# Fitting a nanobody to the helical surface of DndE

This site on the bacterial DNA sulfur modification protein DndE posed a problem of mixed chemistry. Its helices presented aliphatic and aromatic side chains among arginines and histidines, so a binder had to cover greasy surface without burying polar groups unpaired.

Target sequence: MSIEHIKLSQKERENLIRLKRLTGIKNWNTLCRWAFCISLANPDKPRRSKIVSDSSLEMTWKVFGGKHHEIYTALLIHRCRQDGIELNDEKMMEQFRYHLKRGIDTLTMDREIKSIDGLHSRALEDEAT

Starting nanobody: QVQLQESGGGLVQAGGSLRLSCTTSGRTSGIMLMSWFRQAPGEEREFVGAIFVRFGFTYYADSVKGRFTISRDNAKNTFYLQMNSLKTEDTAVYYCAATRRSYDLGEPESYDYWGQGTQVTVSS

Co-folded model of the target and the binder:
């Protein structure tokens, strides 16, 4: 395992706070896993960007991945190989951060998530409809 | 709703091969992942492998990597688990599962839809 520690940008943290409110998901690592997988599902390569790590939001890879963290390591390695990225610790961390940022941005812009925000603000207790 | 139906289970000798099918029907839009799980008697459900529906990426548990292959036929709304070099330890009920959420991939609780299961028995 080449990634051990993750520290996010302030913009990423702010977007995750919004997503916690919109979705009701309480754990940072759960939202980060969802965002990561959303980006992996996109066939386009993630855009390179400057990696910023200026927030107080940080976690270990094992906290990020939870009980089955090895699955997320394998997903990252596979995607990097598919994209022609030569694997080493530095490049894997860069690719992870590109995917995480893209995933968070995608979820933040998702129209279905924004529709839930309106519904959530008026929410009745636990009733499905 | 999404309905999942497994087929293709049976009795096979160790070293043999078997192909399982999972046919999907109903409102399948928005499904992100299709996965195979298995459960031996007295055990918890165990992740076997998954496919990201949108771009075809597959991932496998270490215990089956190199022996099992997941593929799909979009025209038939069917996902397959090709099982080669079967071992007696592969004996289990195999379940097809699907989700619109793509986190906690190895946890059964993350999957919204399940088939009823198909028995695979590998004899020595």
């Amino acid at each position: 395992m080449s990634i051990e520690h993750i520290k996010l940008s302030q913009k990423e943290r702010e977007n995750l706070i919004r997503l916690k409110r919109l979705t009701g998901i309480k754990n940072w690592n759960t939202l980060c896993r969802w965002a990561f997988c959303i980006s992996l599902a996109n066939p386009d390569k993630p855009r390179r960007s400057k990696i910023v790590s200026d927030s107080s939001l940080e976690m270990t890879w094992k906290v990020f991945g939870g009980k089955h963290h090895e699955i997320y390591t394998a997903l990252l390695i596979h995607r990097c190989r598919q994209d022609g990225i030569e694997l080493n610790d530095e490049k894997m961390m860069e690719q992870f951060r590109y995917h995480l940022k893209r995933g968070i941005d995608t979820l933040t812009m998702d129209r279905e998530i924004k529709s839930i925000d309106g519904l959530h603000s008026r929410a009745l207790e636990d009733e499905a409809t | 709703q999404v309905q999942l139906q497994e087929s293709g289970g049976g009795l096979v000798q160790a070293g043999g091969s078997l192909r399982l099918s999972c046919t999907t029907s109903g409102r399948t839009s928005g499904i992100m992942l299709m996965s195979w799980f298995r459960q031996a008697p007295g055990e918890e459900r165990e992740f076997v492998g998954a496919i990201f529906v949108r771009f075809g990426f597959t991932y496998y548990a270490d215990s089956v990597k190199g022996r099992f292959t997941i593929s799909r036929d979009n025209a038939k709304n069917t996902f397959y688990l090709q099982m080669n070099s079967l071992k007696t330890e592969d004996t289990a009920v195999y379940y097809c599962a699907a989700t619109r959420r793509s986190y906690d991939l190895g946890e059964p609780e993350s999957y919204d839809y399940w088939g009823q299961g198909t028995q695979v028995t590998v004899s020595s």

All structures and binding changes were computed, and none was checked by measurement. Numbering runs sequentially along each chain rather than following an antibody scheme. Each variant was made from, and compared with, the best design so far, called the template.

## 1. F57L/Y59W/S102D/E107R

Predicted binding, given F57L/Y59W/S102D/E107R, dropped sharply. In the starting binder, Phe57 and Tyr59 of CDR2 lay along the target helix from Ile71 to His78. In CDR3, Ser102 touched target Cys37 and Glu107 formed a salt bridge with target Lys67. Reversing that charge may have hurt, but the variant could not be placed reliably and no single mutation could be blamed.

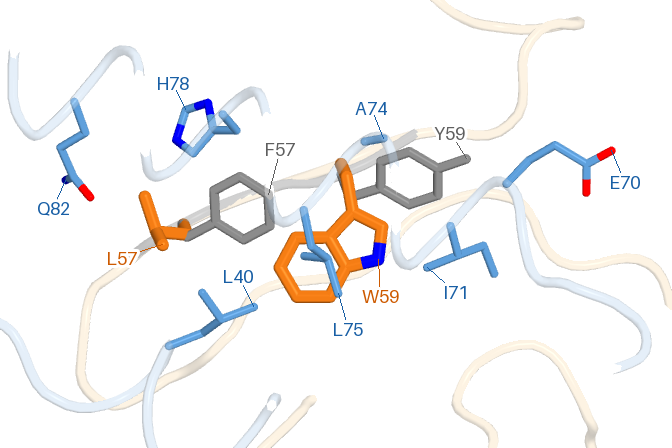
F57L and Y59W laid onto the earlier pose near target Ile71, Ala74, Leu75 and His78, with old side chains gray, new ones orange and target residues blue. These views use one predicted model apiece and draw its polar contacts as dashes; the discussion ignores those that don't recur across predictions.

## 2. F55A/F57I/S102V/Y103L

For F55A/F57I/S102V/Y103L, the predicted call was much stronger binding. The pose shifted, and binder Leu103 kept the tyrosine's contacts with target Thr30 and Trp34 while adding Ile25 and a backbone hydrogen bond to Arg33. Val102 still met target Cys37, Ile57 still covered Leu75 and His78, and position 55 remained marginal.

Aliphatic side chains plausibly fitted these nonpolar patches better, though the credit belonged to the set as a whole. This variant became the template.

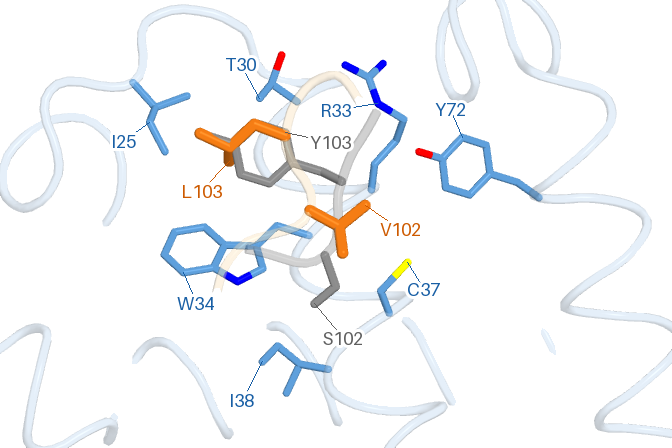
Y103L and S102V beside target Ile25, Thr30, Arg33, Trp34 and Cys37.

## 3. F52Y/I57L/L105S/G106T

With F52Y/I57L/L105S/G106T in the binder, modelled binding went far down. Template Phe52 had rested against target Ile71 and Leu75, and Leu105 against His68. Introducing hydroxyls at these packing positions could have been costly, but no dependable pose emerged to support that reading.

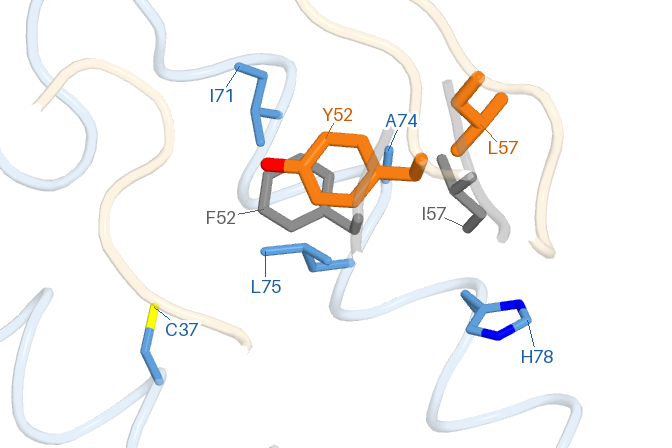
F52Y and I57L near target Ile71, Leu75 and His78.

## 4. L103E

Computed binding fell steeply with L103E. The glutamate retained the backbone hydrogen bond to target Arg33 and the contact with Thr30, but lost Ile25 and Trp34. A carboxylate was probably a poor partner for those hydrophobic side chains, and it formed no compensating salt bridge with the nearby arginine.

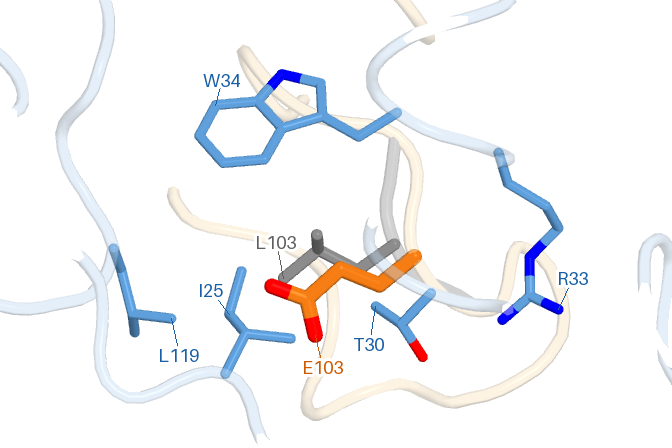
L103E among target Ile25, Thr30, Arg33 and Trp34.

## 5. A55N/I57Y/R101F/L103G

The prediction for A55N/I57Y/R101F/L103G was a large loss of binding. Binder Arg101 and Leu103 had both leaned on target Trp34, and glycine left no side chain at 103 to do so. That was one likely cost, although the simultaneous CDR2 changes and an uncertain pose left the cause open.

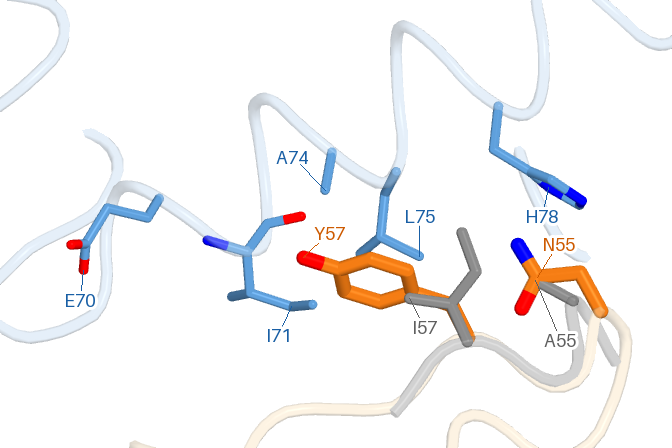
I57Y and A55N laid onto the earlier pose near target Ala74, Leu75 and His78.

## 6. A55F

When A55F was made, predicted binding went up. Binder Ala55 had only grazed target Leu75 and His78, whereas the restored phenylalanine packed against Leu40, Ala41 and Leu75, apparently bridging the helices with its ring. As the pose shifted, binder Leu105 gained target Tyr72 and Met32 traded Ile38 for Ala41.

This suggested that variant 2 had improved despite F55A. Phe55 was carried forward in the template.

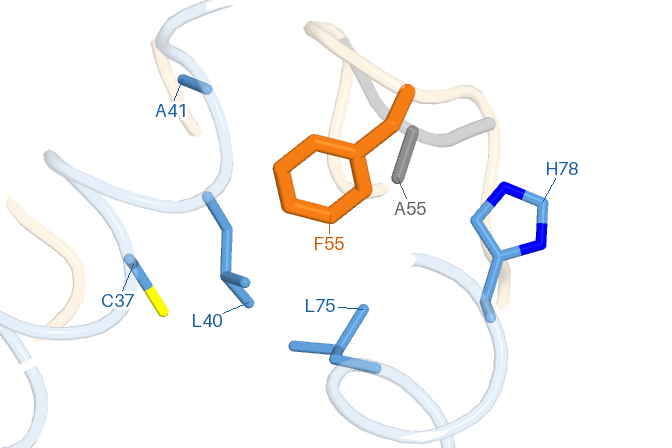
A55F with target Leu40, Ala41, Leu75 and His78.

## 7. R101F

Modelled binding, given R101F, dropped heavily. The new CDR3 ring kept the arginine's contact with target Trp34 and added Ile116. However, the pose moved, separating binder Leu103 from Trp34 and binder Phe55 from Leu75. The local gain seemed to have come at the expense of more valuable packing elsewhere.

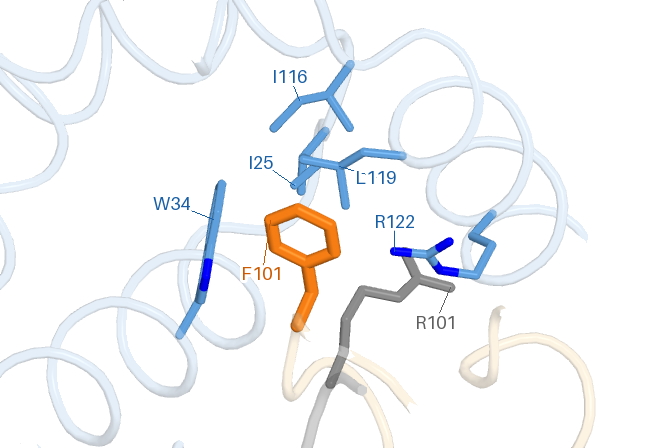
R101F beside target Trp34 and Ile116.

## 8. M32I/V102P/D104K/D112A

For M32I/V102P/D104K/D112A, the computed verdict was much weaker binding. Lys104 gave up the aspartate's salt bridge to target Arg33, and Pro102 lost the valine's backbone hydrogen bond to Trp34 and its contact with Tyr72. In the shifted pose, Ile32 of CDR1 still reached target Cys37, while position 112 had no steady contact before or after. The lost polar interactions were the likeliest causes, though neither was isolated here.

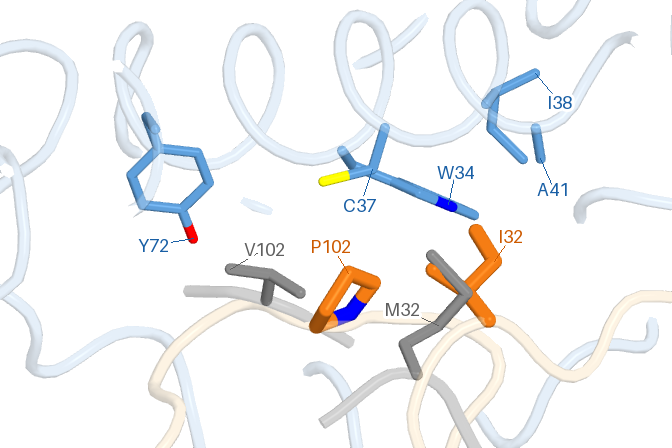
V102P and M32I near target Trp34, Cys37, Ile38 and Tyr72.

## 9. V102P

With V102P alone, predicted binding went down. Proline kept target Cys37 but again lost Tyr72 and the main-chain hydrogen bond with Trp34. Its constrained ring and missing amide hydrogen offered a reasonable explanation. The drop was smaller than in variant 8, implying that the other mutations there had added to the damage.

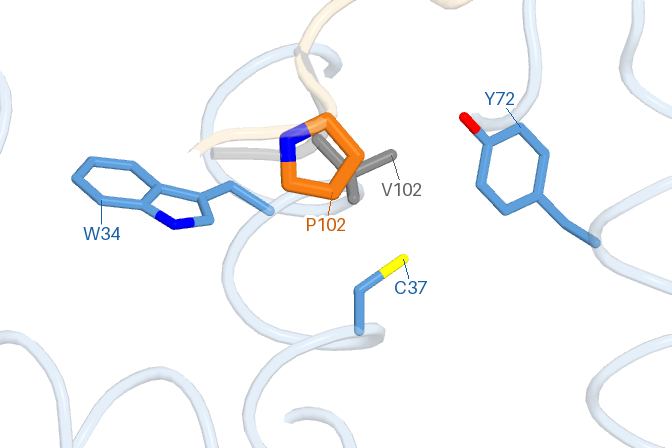
V102P with target Trp34, Cys37 and Tyr72.

## 10. I57N/R101F/V102A/L103G

Expected binding sank a long way with I57N/R101F/V102A/L103G. The mutations trimmed binder Val102 and Leu103, which had covered the target around Trp34 and Cys37, and put a polar amide where Ile57 had met Leu75. Lost hydrophobic packing was a plausible cause, but the pose was unresolved and R101F had already fared badly alone.

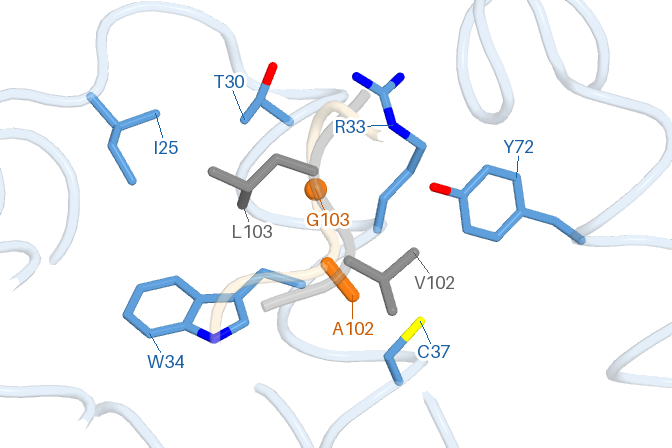
V102A and L103G near target Ile25, Thr30, Trp34 and Cys37.

## 11. F52S

The predicted call on F52S was greatly reduced binding. Binder Phe52 had covered target Ile71 and Leu75, and with a small polar serine there, no trustworthy pose remained. Such an effect from a lone mutation suggested that the ring anchored CDR2.

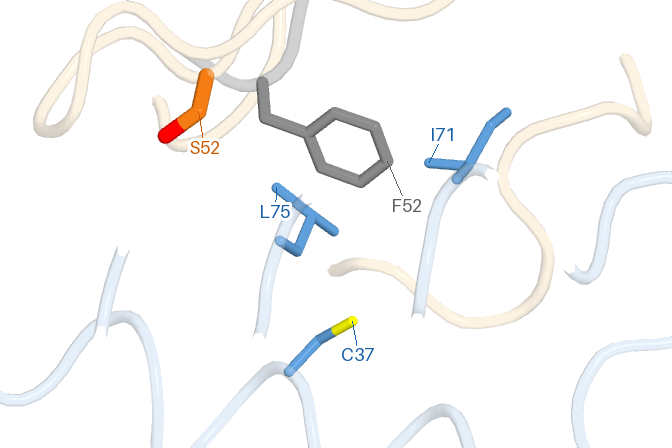
F52S with target Cys37, Ile71 and Leu75.

## 12. I57R

Once I57R was introduced, computed binding went down sharply. Arginine still touched target Leu75 but no longer His78, and a new contact between binder Met32 and target Ile38 did not make up for it. A long, charged side chain probably suited this helix face less well than compact isoleucine.

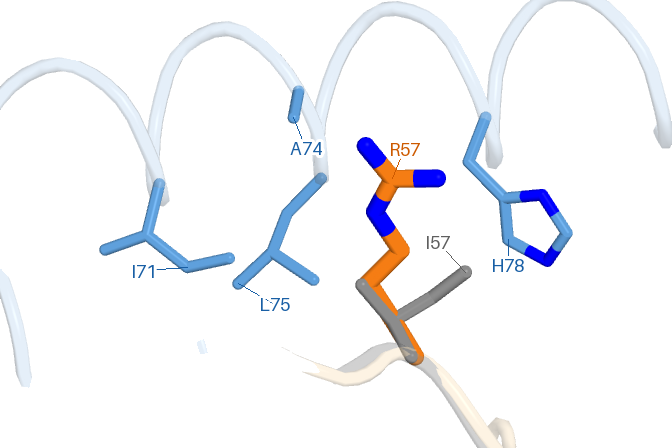
I57R beside target Leu75 and His78.

## 13. L103I

Predicted binding, given L103I, fell by a wide margin. The pose shifted and, like glutamate, isoleucine kept target Thr30 and the backbone bond to Arg33 while losing Ile25 and Trp34. Hydrophobicity alone was evidently insufficient. Leucine branches one carbon farther from the backbone, which may have let it reach those residues.

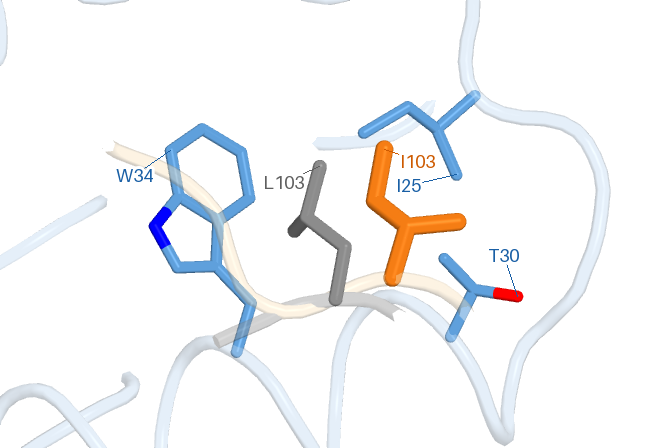
L103I among target Ile25, Thr30 and Trp34.

## 14. I57G

For I57G, the modelled result was far weaker binding. Glycine merely brushed target Leu75 and lost His78, although binder Met32 picked up Ile38 and Phe52 picked up Cys37. Together with I57R, this pointed to a need for a nonpolar side chain spanning Leu75 and His78.

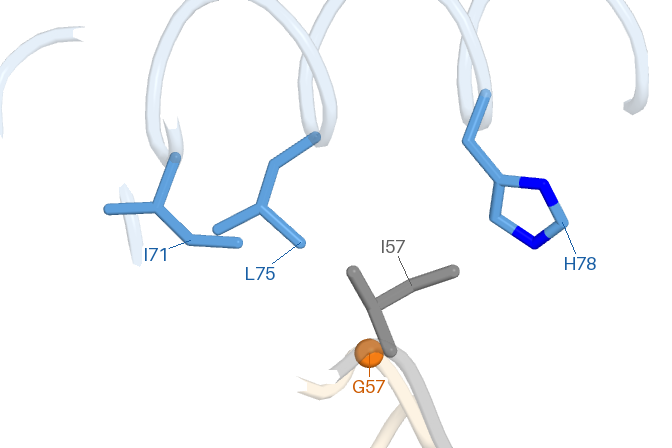
I57G near target Ile71, Leu75 and His78.

## 15. R54F

With R54F in CDR2, predicted binding went up. The arginine had packed against target Ala41, and phenylalanine extended that to Cys37 and Leu40. Neighbouring Phe55 left Ala41 and gained target His78 and Arg79, while binder Met32 regained Ile38. An uncharged ring presumably matched this nonpolar patch better, and the variant became the template.

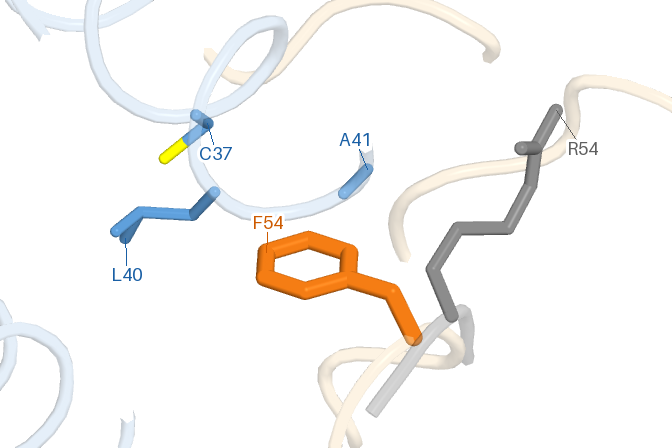
R54F with target Cys37, Leu40 and Ala41.

## 16. M32I/F55T/V102P/G106S

Computed binding dropped with M32I/F55T/V102P/G106S. Binder Ser106 gained hydrogen bonds to target Lys67 and His68, Glu107 paired with Lys67, and Ile32 preserved the methionine's contacts. Against that, Thr55 held only target His78, losing Leu40, Leu75 and Arg79, and Pro102 again lost Trp34 and Tyr72. The new polar contacts apparently could not repay those losses.

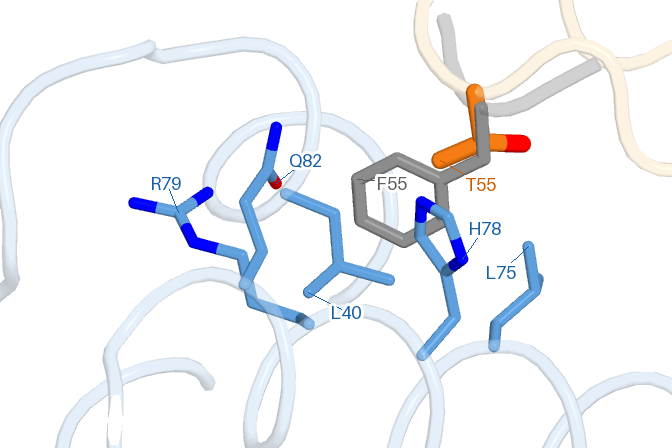
F55T near target Leu40, Leu75, His78 and Arg79.

## What DndE wants from a binder

The best design was variant 15, predicted to bind far better than the start. Its net mutations were R54F/F57I/S102V/Y103L.

Final sequence: QVQLQESGGGLVQAGGSLRLSCTTSGRTSGIMLMSWFRQAPGEEREFVGAIFVFFGITYYADSVKGRFTISRDNAKNTFYLQMNSLKTEDTAVYYCAATRRVLDLGEPESYDYWGQGTQVTVSS

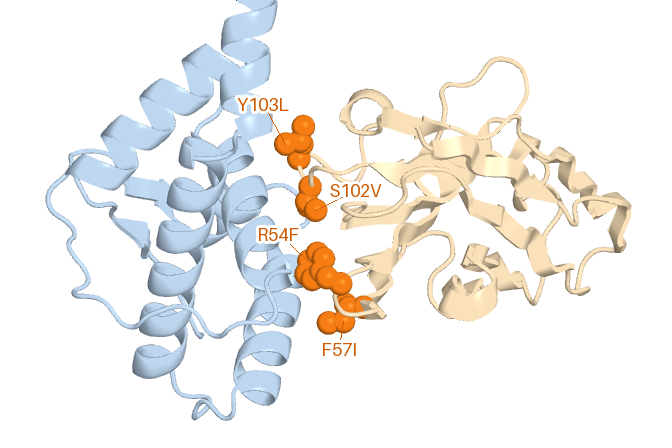
The whole final complex, with the target pale blue, the binder pale orange and side chains differing from the start as orange spheres.

The predictions favored a hydrophobic CDR2: Phe52 over target Ile71 and Leu75, Phe54 over Cys37, Leu40 and Ala41, Phe55 spanning the helices, and Ile57 against Leu75 and His78. Binder Met32, Tyr59 and Leu105 added packing, though none was tested alone.

In CDR3, they favored Arg101 against target Trp34, a valine at 102 with its backbone free to hydrogen-bond, and leucine's particular shape at 103. Asp104 supplied a partner for target Arg33, although its contribution was never isolated.

The predictions argued against small or charged replacements in the hydrophobic contacts, as with serine at 52, glycine or arginine at 57, and glutamate at 103. They also disfavored Pro102, Phe101 and Ile103, so nonpolar side chains appeared to help only where their shape fitted the surrounding interface.